# Editing a minibinder against a Motiliproteus STAS/SEC14 protein

The target is a STAS/SEC14 domain-containing protein from Motiliproteus.

Target sequence: MAITYTVKPLNQLIVVKYLGKNSDKGVISFFSELIDDPELDLHCDLLIDVTDAVVDAPESVERYTGLRRHWNSKWPQSSRIAVIAPLDLTYGMARMHIAYTGRSEEQYQVFRSAQEALAWLDQPASVLED

Starting minibinder: SMRRKVKQAYIDWANMLRRKIAAETDPEKKRQLKEYLKKVLTFAKQMLAAIDEENGGKGGENDDELDELAKV

Backbone model:
């Protein structure tokens, strides 16, 4: 299980990908380290692909309060965040998290397909290629 | 409000699960979905309580309707 990211500097985009089951602490640590990375330009959009994430059940409130405290409060309000969540369970989880961030639908949205998310971000499909 | 949006997101998630439960024909998968629904609704109450605590107990809304969503 892992969360990885790739910076696409020419696209002003960071692509994050979930693989397998990730603990609440693991998710919080990943995003906390991302926001605190001094080499990272935060004036970019964020694409979060949870297609291959395994979600059994919410484990604790701490995941979402931790993300709000350590990541969401610091991520630029001028950035757009798109989530790719094809499965109903991950889609529902993403919708709840987006609501808890308080960000507008113009800033933060979840989509059932990569194509929809990329179109919303005005990004080419090549950003998902290594 | 954030509380209202969060609560609605949980209601929508629970209703999606209730539809999956109603459509499921495999008794063991159906049982697993029912257990998952209960966990989602327990988490919903915990999240709404956490929001209330952040607001100094403001909100104090009755969330009893979530109990009805667990009835499958």
């Amino acid at each position: 299980m892992a969360i990885t990211y790739t910076v696409k500097p020419l696209n002003q985009l960071i692509v994050v990908k979930y693989l397998g089951k990730n603990s609440d602490k693991g998710v919080i640590s990943f995003f906390s380290e991302l926001i605190d990375d001094p080499e990272l330009d935060l004036h970019c959009d964020l694409l979060i692909d949870v297609t291959d994430a395994v979600v059994d059940a919410p484990e604790s409130v701490e995941r979402y309060t931790g993300l709000r405290r350590h990541w969401n409060s610091k991520w630029p309000q001028s950035s757009r965040i798109a989530v790719i969540a094809p499965l109903d369970l991950t889609y529902g989880m993403a919708r709840m998290h987006i609501a808890y961030t308080g960000r507008s639908e113009e800033q933060y949205q979840v989509f059932r397909s990569a194509q929809e998310a990329l179109a919303w971000l005005d990004q080419p499909a090549s950003v998902l290629e290594d | 409000s954030m509380r209202r949006k969060v609560k609605q997101a949980y209601i929508d998630w629970a209703n999606m699960l209730r539809r999956k439960i109603a459509a499921e024909t495999d008794p063991e998968k159906k049982r697993q979905l029912k257990e998952y629904l209960k966990k989602v609704l327990t988490f919903a109450k915990q999240m709404l309580a956490a929001i209330d605590e952040e607001n100094g107990g403001k909100g104090g809304e009755n969330d009893d309707e979530l109990d009805e969503l667990a009835k499958v």

All structures and effects on binding described here come from computer prediction, not laboratory experiments.

## The nonpolar face of helices 1 and 2

What does V40->I do on the binder's helix 2?

Result: Predicted stability is essentially unchanged, so the starting binder remains the reference. Isoleucine rests against target P58 just as valine does, and its extra carbon finds no new partner. Elsewhere, binder A9 loses contact with target M96.

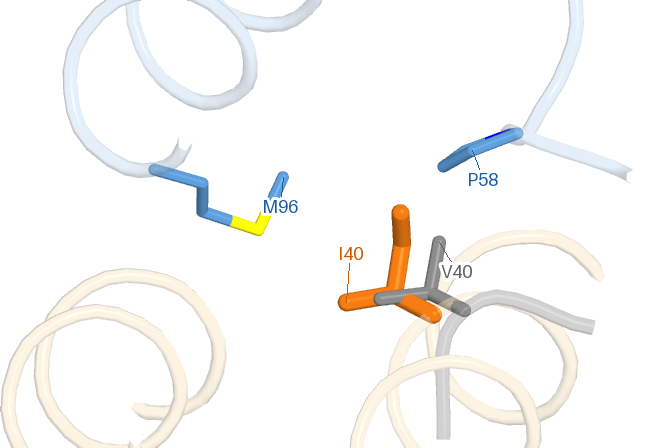
V40->I beside target P58 and M96, with the old side chain gray, the new one orange and target residues blue. Throughout, dashed lines are the polar contacts of just the one model drawn; the discussion ignores those that don't recur across predictions.

How does the binder's helix 1 take Y10->W/W13->R?

Result: The pair is predicted to destabilize the complex severely. In the reference, Y10 meets target M96, while W13 covers target P58, G92 and M93. The edited binder cannot be placed reliably. A charge on this nonpolar patch may be costly, though the larger ring at position 10 could also contribute.

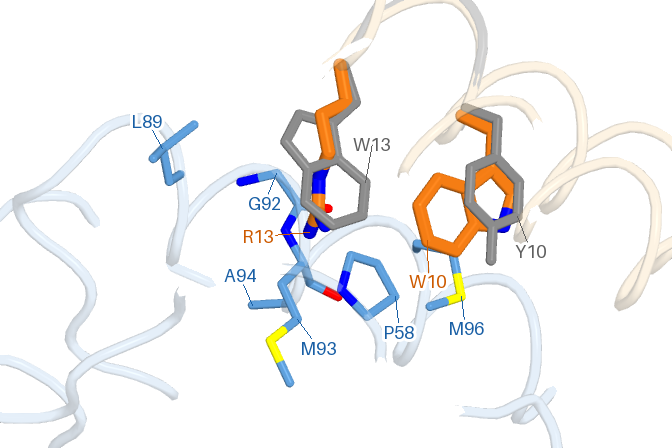
Y10->W/W13->R laid onto the reference pose, near target P58, G92, M93 and M96.

What happens with F43->D on helix 2?

Result: This edit is predicted to destabilize the complex. The phenylalanine spans target P58, S60, V61 and Y64, and with aspartate the binding position becomes uncertain. A short, charged side chain probably cannot replace that broad hydrophobic contact.

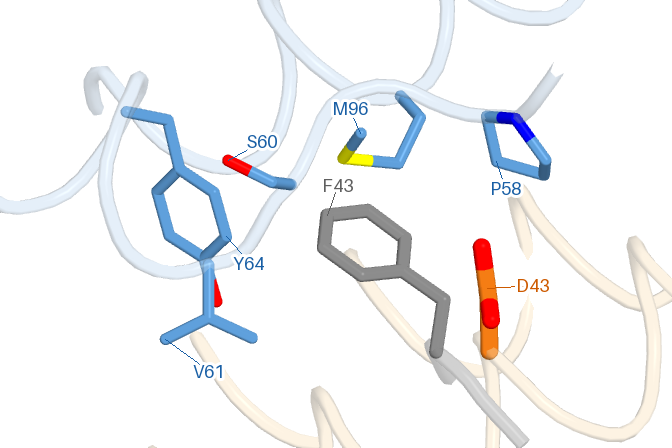
F43->D with target P58, S60, V61 and Y64.

And Y36->R/V40->Y, on the same helix?

Result: The prediction is a less stable complex. Binder Y36 normally lies against target D56, A57, P58 and L89, with binder V40 also on P58. No dependable arrangement emerges for the new pair, so the added charge and added bulk cannot be judged separately.

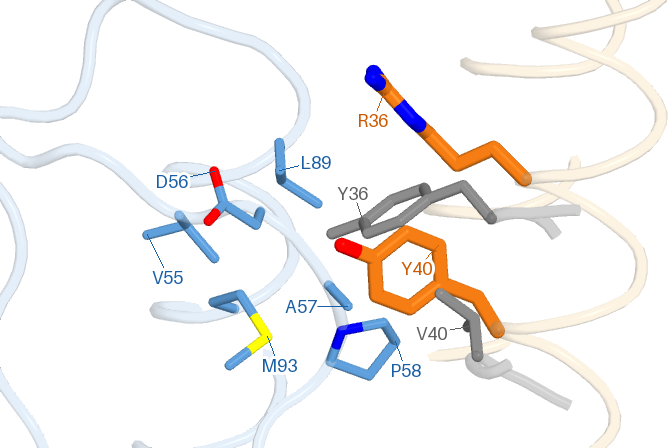
Y36->R/V40->Y near target D56, A57, P58 and L89.

## Around target Y100 and M96

What follows from E54->L, near the end of helix 2?

Result: Leucine is predicted to destabilize the complex. The reference glutamate hydrogen-bonds to target Y100, which leucine's side chain cannot do. The new docking is uncertain, but the outcome suggests a need for a polar group here.

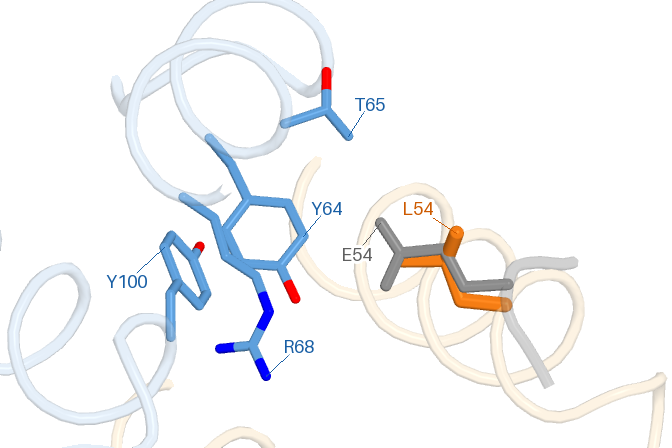
E54->L beside target R68 and Y100.

How does V6->D/F43->W fare, with one edit on each helix?

Result: Together they are predicted to destabilize the complex, and the binder's placement is unresolved. Aspartate brings charge to where V6 touches target A99 and Y100, while tryptophan enlarges the ring facing target V61 and Y64. Either could be responsible.

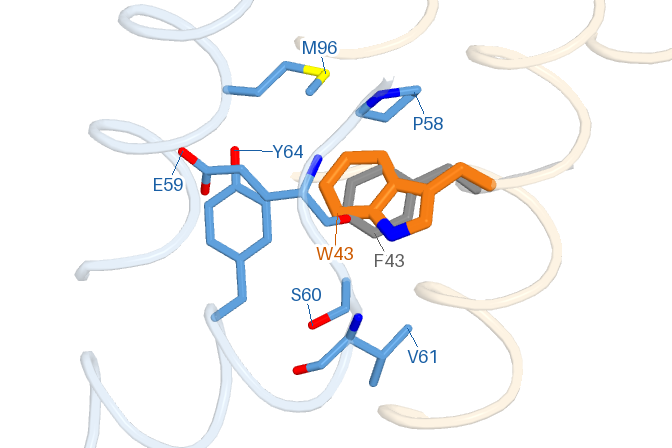
F43->W near target P58, V61 and Y64.

What about V6->I alone?

Result: Predicted stability falls, and no clear binding position is found. Isoleucine keeps valine's nonpolar, branched character, so the space beside target A99 and Y100 may be tight, though the contacts cannot confirm this.

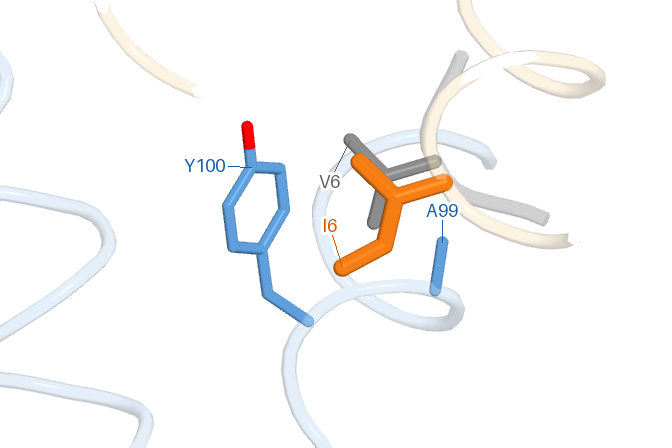
V6->I next to target A99 and Y100.

What does W13->F change in the middle of helix 1?

Result: It is predicted to stabilize the complex, and this design becomes the reference. Tryptophan touches target P58, G92 and M93, whereas phenylalanine sits against L89, G92 and M96. The smaller ring may fit better over glycine, whose lack of a side chain leaves a hollow in the target helix. Binder E54 also gives up its hydrogen bond to target Y100 and now forms salt bridges with target R68 and R69.

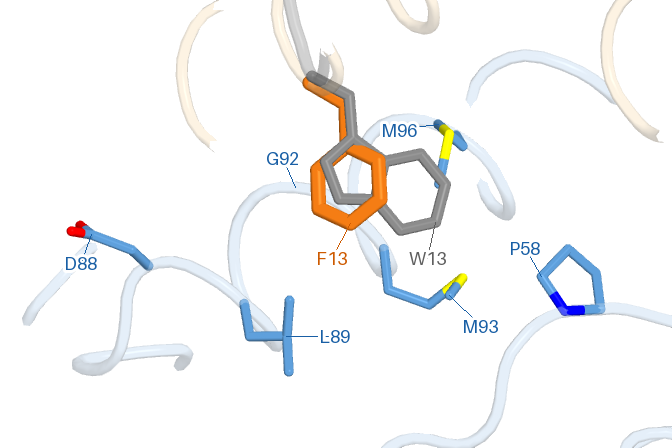
W13->F among target P58, L89, G92, M93 and M96.

## Binder position 54 and the target's arginine pair

What is the effect of I51->P/E54->K?

Result: The model predicts strong destabilization. Binder I51 leans on target Y100 and E54 pairs with the two arginines, but neither replacement keeps a lasting contact. Binder M16 also leaves target L89. Proline may disrupt helix 2, and lysine may be repelled by the arginines.

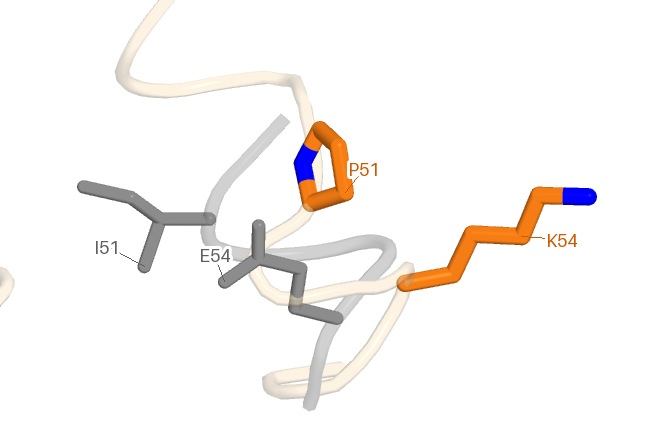
I51->P/E54->K, with the old binder laid onto the new pose and no target residue close enough to draw.

How does L17->K/E54->D compare with the reference?

Result: The complex is predicted to be far less stable, with no trustworthy docking. Lysine puts a charge where L17 grazes target L89. Aspartate keeps position 54 acidic but is one carbon shorter, perhaps too short for target R68 and R69.

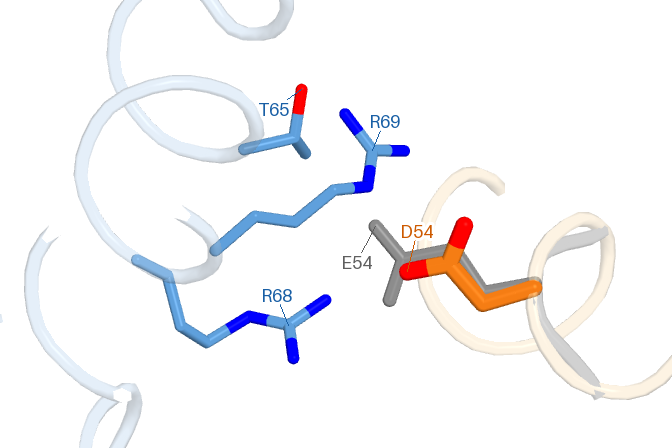
E54->D laid onto the reference pose, near target T65, R68 and R69.

And if the pairing is Y36->H/E54->D?

Result: This too is predicted to destabilize the complex greatly, leaving the binder's position in doubt. Histidine offers a smaller, more polar ring where Y36 meets target A57. Two large losses sharing E54->D cast suspicion on aspartate, but it is never tried alone.

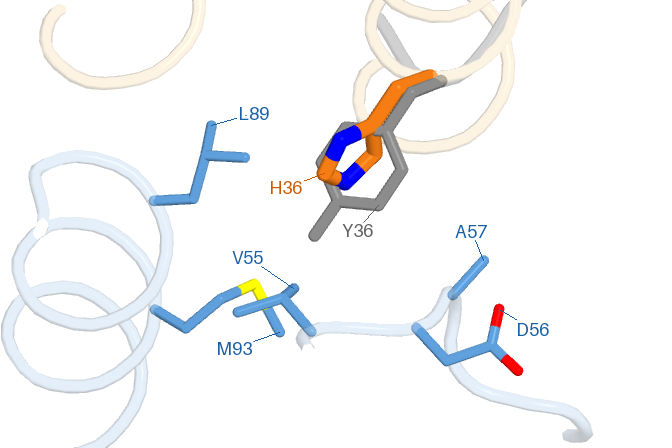
Y36->H near target D56, A57 and L89.

What comes of F13->L/E54->Q?

Result: These edits are predicted to destabilize the complex. Leucine only brushes target L89, G92 and M93, in a patch where phenylalanine makes firm contact. Neutral glutamine loses both salt bridges and just grazes target R69 and Y100. Binder M47 gains target T65, but binder M2, M16 and K39 each lose a contact. Both edits plausibly contribute.

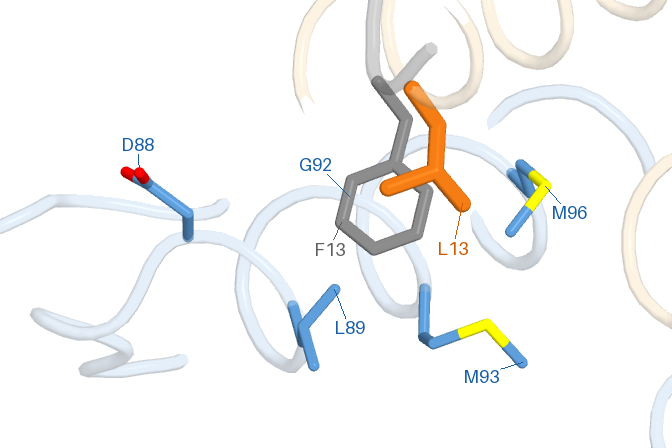
F13->L with target L89, G92, M93 and M96.

## Along the target's V55 to S60 loop

What does K39->R/A50->I do on helix 2?

Result: Predicted stability stays about level, and the reference stands. Arginine keeps lysine's contact with target A57 and adds a salt bridge to target E59. Isoleucine presses against target V61 and T65, which alanine hardly reaches. The contacts do not explain why these additions bring no gain.

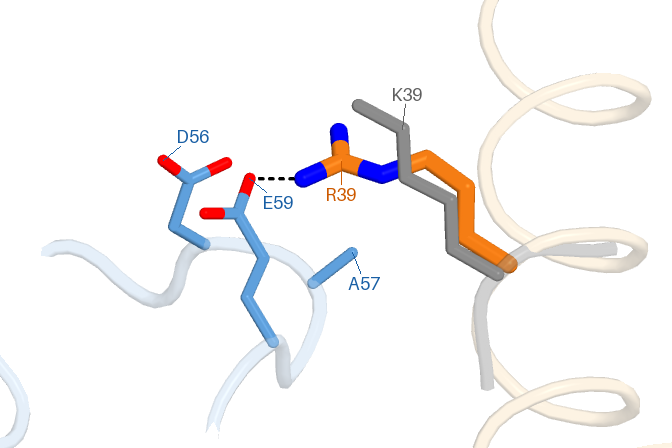
K39->R beside target D56, A57 and E59.

What happens when Y10->F/Y36->F removes two hydroxyl groups?

Result: The pair is predicted to stabilize the complex, giving a new reference that also keeps F13. F10 retains tyrosine's contact with target M96. Position 36, previously against target A57 alone, now also meets V55, D56 and L89. Without hydroxyls the rings may be easier to bury, though neither edit is isolated.

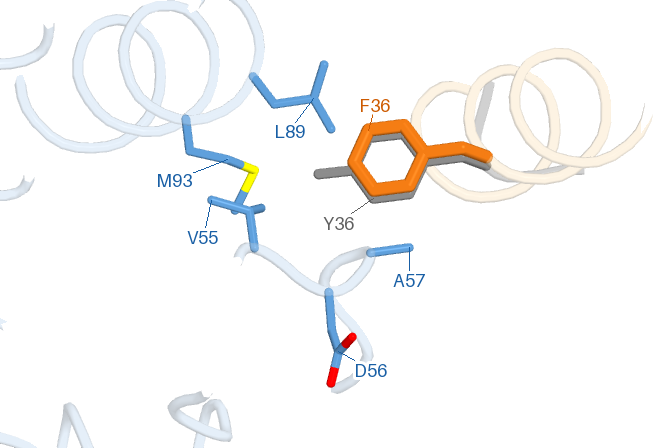
Y36->F among target V55, D56, A57 and L89.

## Helix 1 and positions away from the interface

How does K5->R/R18->K fare on helix 1?

Result: This design is predicted to stabilize the complex, and both edits join the reference. K5 only skims target A99, whereas arginine hydrogen-bonds to the backbone of target R103. Position 18 has no persistent target contact either way, making R5 the likelier, though unproven, contributor. Binder M2 gains target R68, binder V40 gains target M96, and binder F43 trades target E59 and S60 for H97.

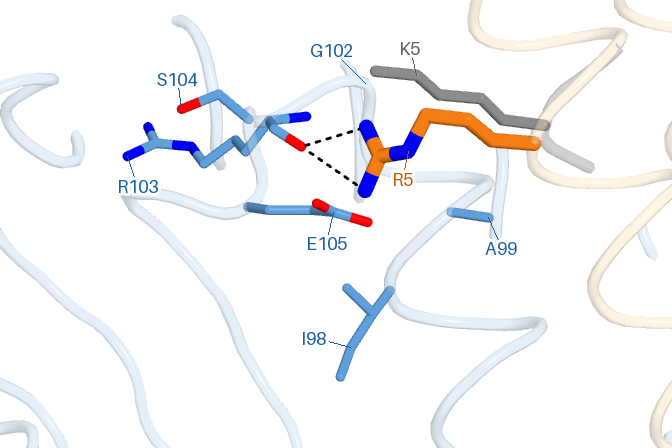
K5->R near target A99, G102 and R103.

What does D67->E do on the binder's helix 3?

Result: The prediction shows no real change, and the edit is not kept. Neither acidic side chain stays in touch with the target, which probably explains why length matters little here.

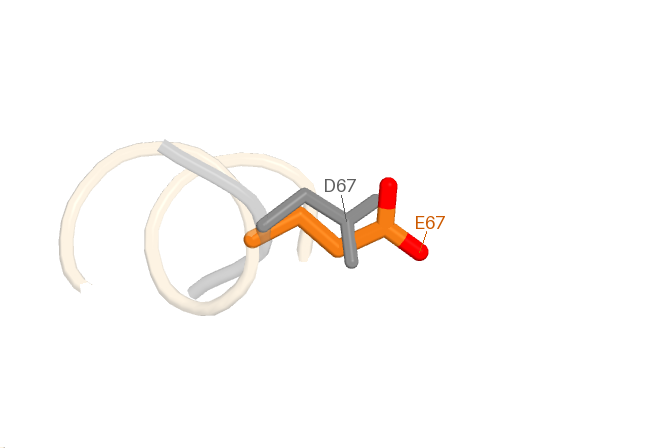
D67->E, with no target residue near enough to draw.

What is the effect of F13->A?

Result: Alanine is predicted to destabilize the complex sharply. In this reference, F13 covers target L89, G92, M93 and M96, while alanine only grazes G92. Binder L17 and K20 lose target L89, and binder V40 loses target M96. New contacts from binder M47 to target Y64 and binder E54 to target Y100 do not compensate. The ring appears to hold the surrounding packing together.

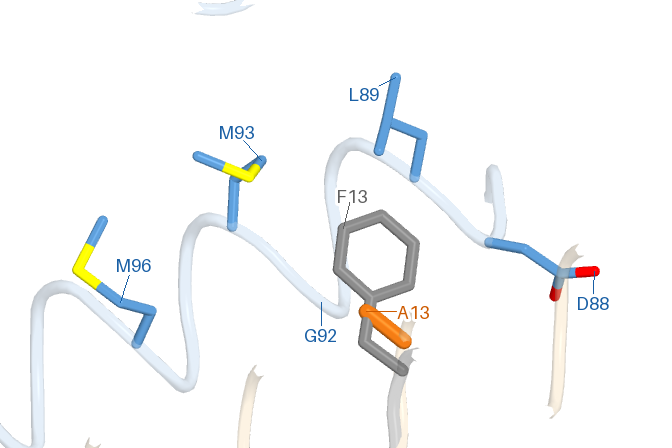
F13->A with target L89, G92, M93 and M96.

And M2->E/V6->F, at the start of helix 1?

Result: Destabilization is predicted, so the reference is unchanged. Methionine rests on target R68 and Y100, whereas glutamate forms a salt bridge with R68 but leaves Y100. F6 adds target M96 to valine's partners, A99 and Y100. Binder F43 shifts from target H97 to M96, binder M47 loses M96, and binder E54 gains a hydrogen bond to Y100. The larger ring may disturb its neighbors, but losing methionine could matter too.

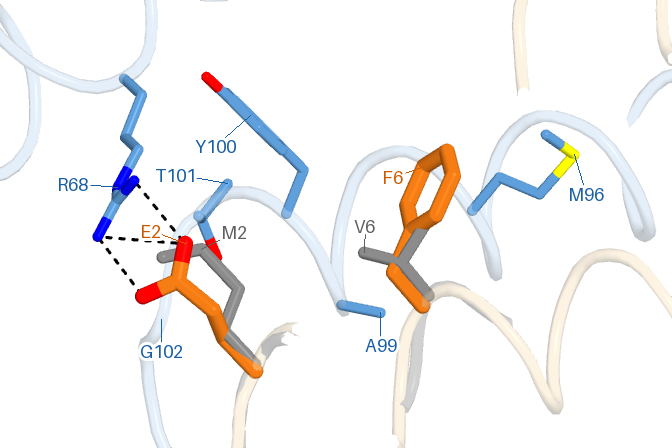
M2->E/V6->F near target R68, M96, A99 and Y100.

## What this target favors

The best design carries K5->R/Y10->F/W13->F/R18->K/Y36->F. It is predicted to form a far more stable complex than the starting binder, with a confidently modelled interface.

Final minibinder: SMRRRVKQAFIDFANMLKRKIAAETDPEKKRQLKEFLKKVLTFAKQMLAAIDEENGGKGGENDDELDELAKV

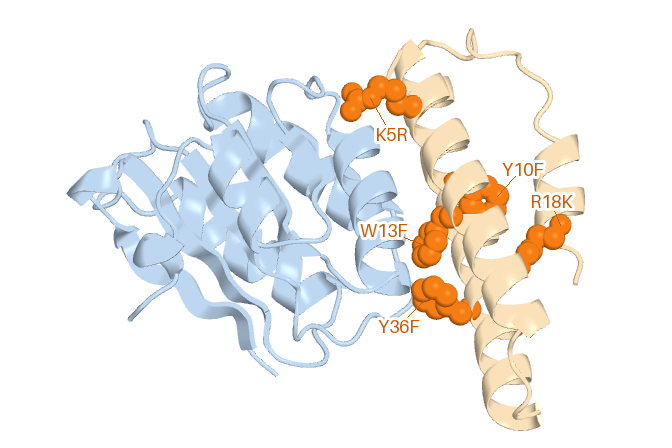
The whole final complex, with the target pale blue, the binder pale orange and side chains that differ from the start as orange spheres.

The predictions favor a nonpolar center built from phenylalanines. Binder F13 has the clearest support, outperforming both tryptophan and alanine over target L89, G92, M93 and M96. Binder F43 covers target P58, V61, Y64 and H97. Binder F10, on target M96, and F36, between the target's loop and L89, are favored as a pair. Binder M2, V6, M47 and I51 surround target Y100. Valine is preferred at position 6, while position 40 tolerates isoleucine in the starting binder.

At the edges, the predictions favor long, charged side chains. Binder E54 pairs with target R68 and R69, and every design replacing it fares worse, although only leucine is tried alone. Binder R5 reaches the backbone of target R103. Binder D12 and K20 form salt bridges with target R95 and D88, but neither position is varied.

The predictions argue against charge in the nonpolar center, a small side chain at position 13, extra bulk at position 6 and, less certainly, proline in helix 2. An added salt bridge or hydrophobic contact does not by itself guarantee better predicted binding.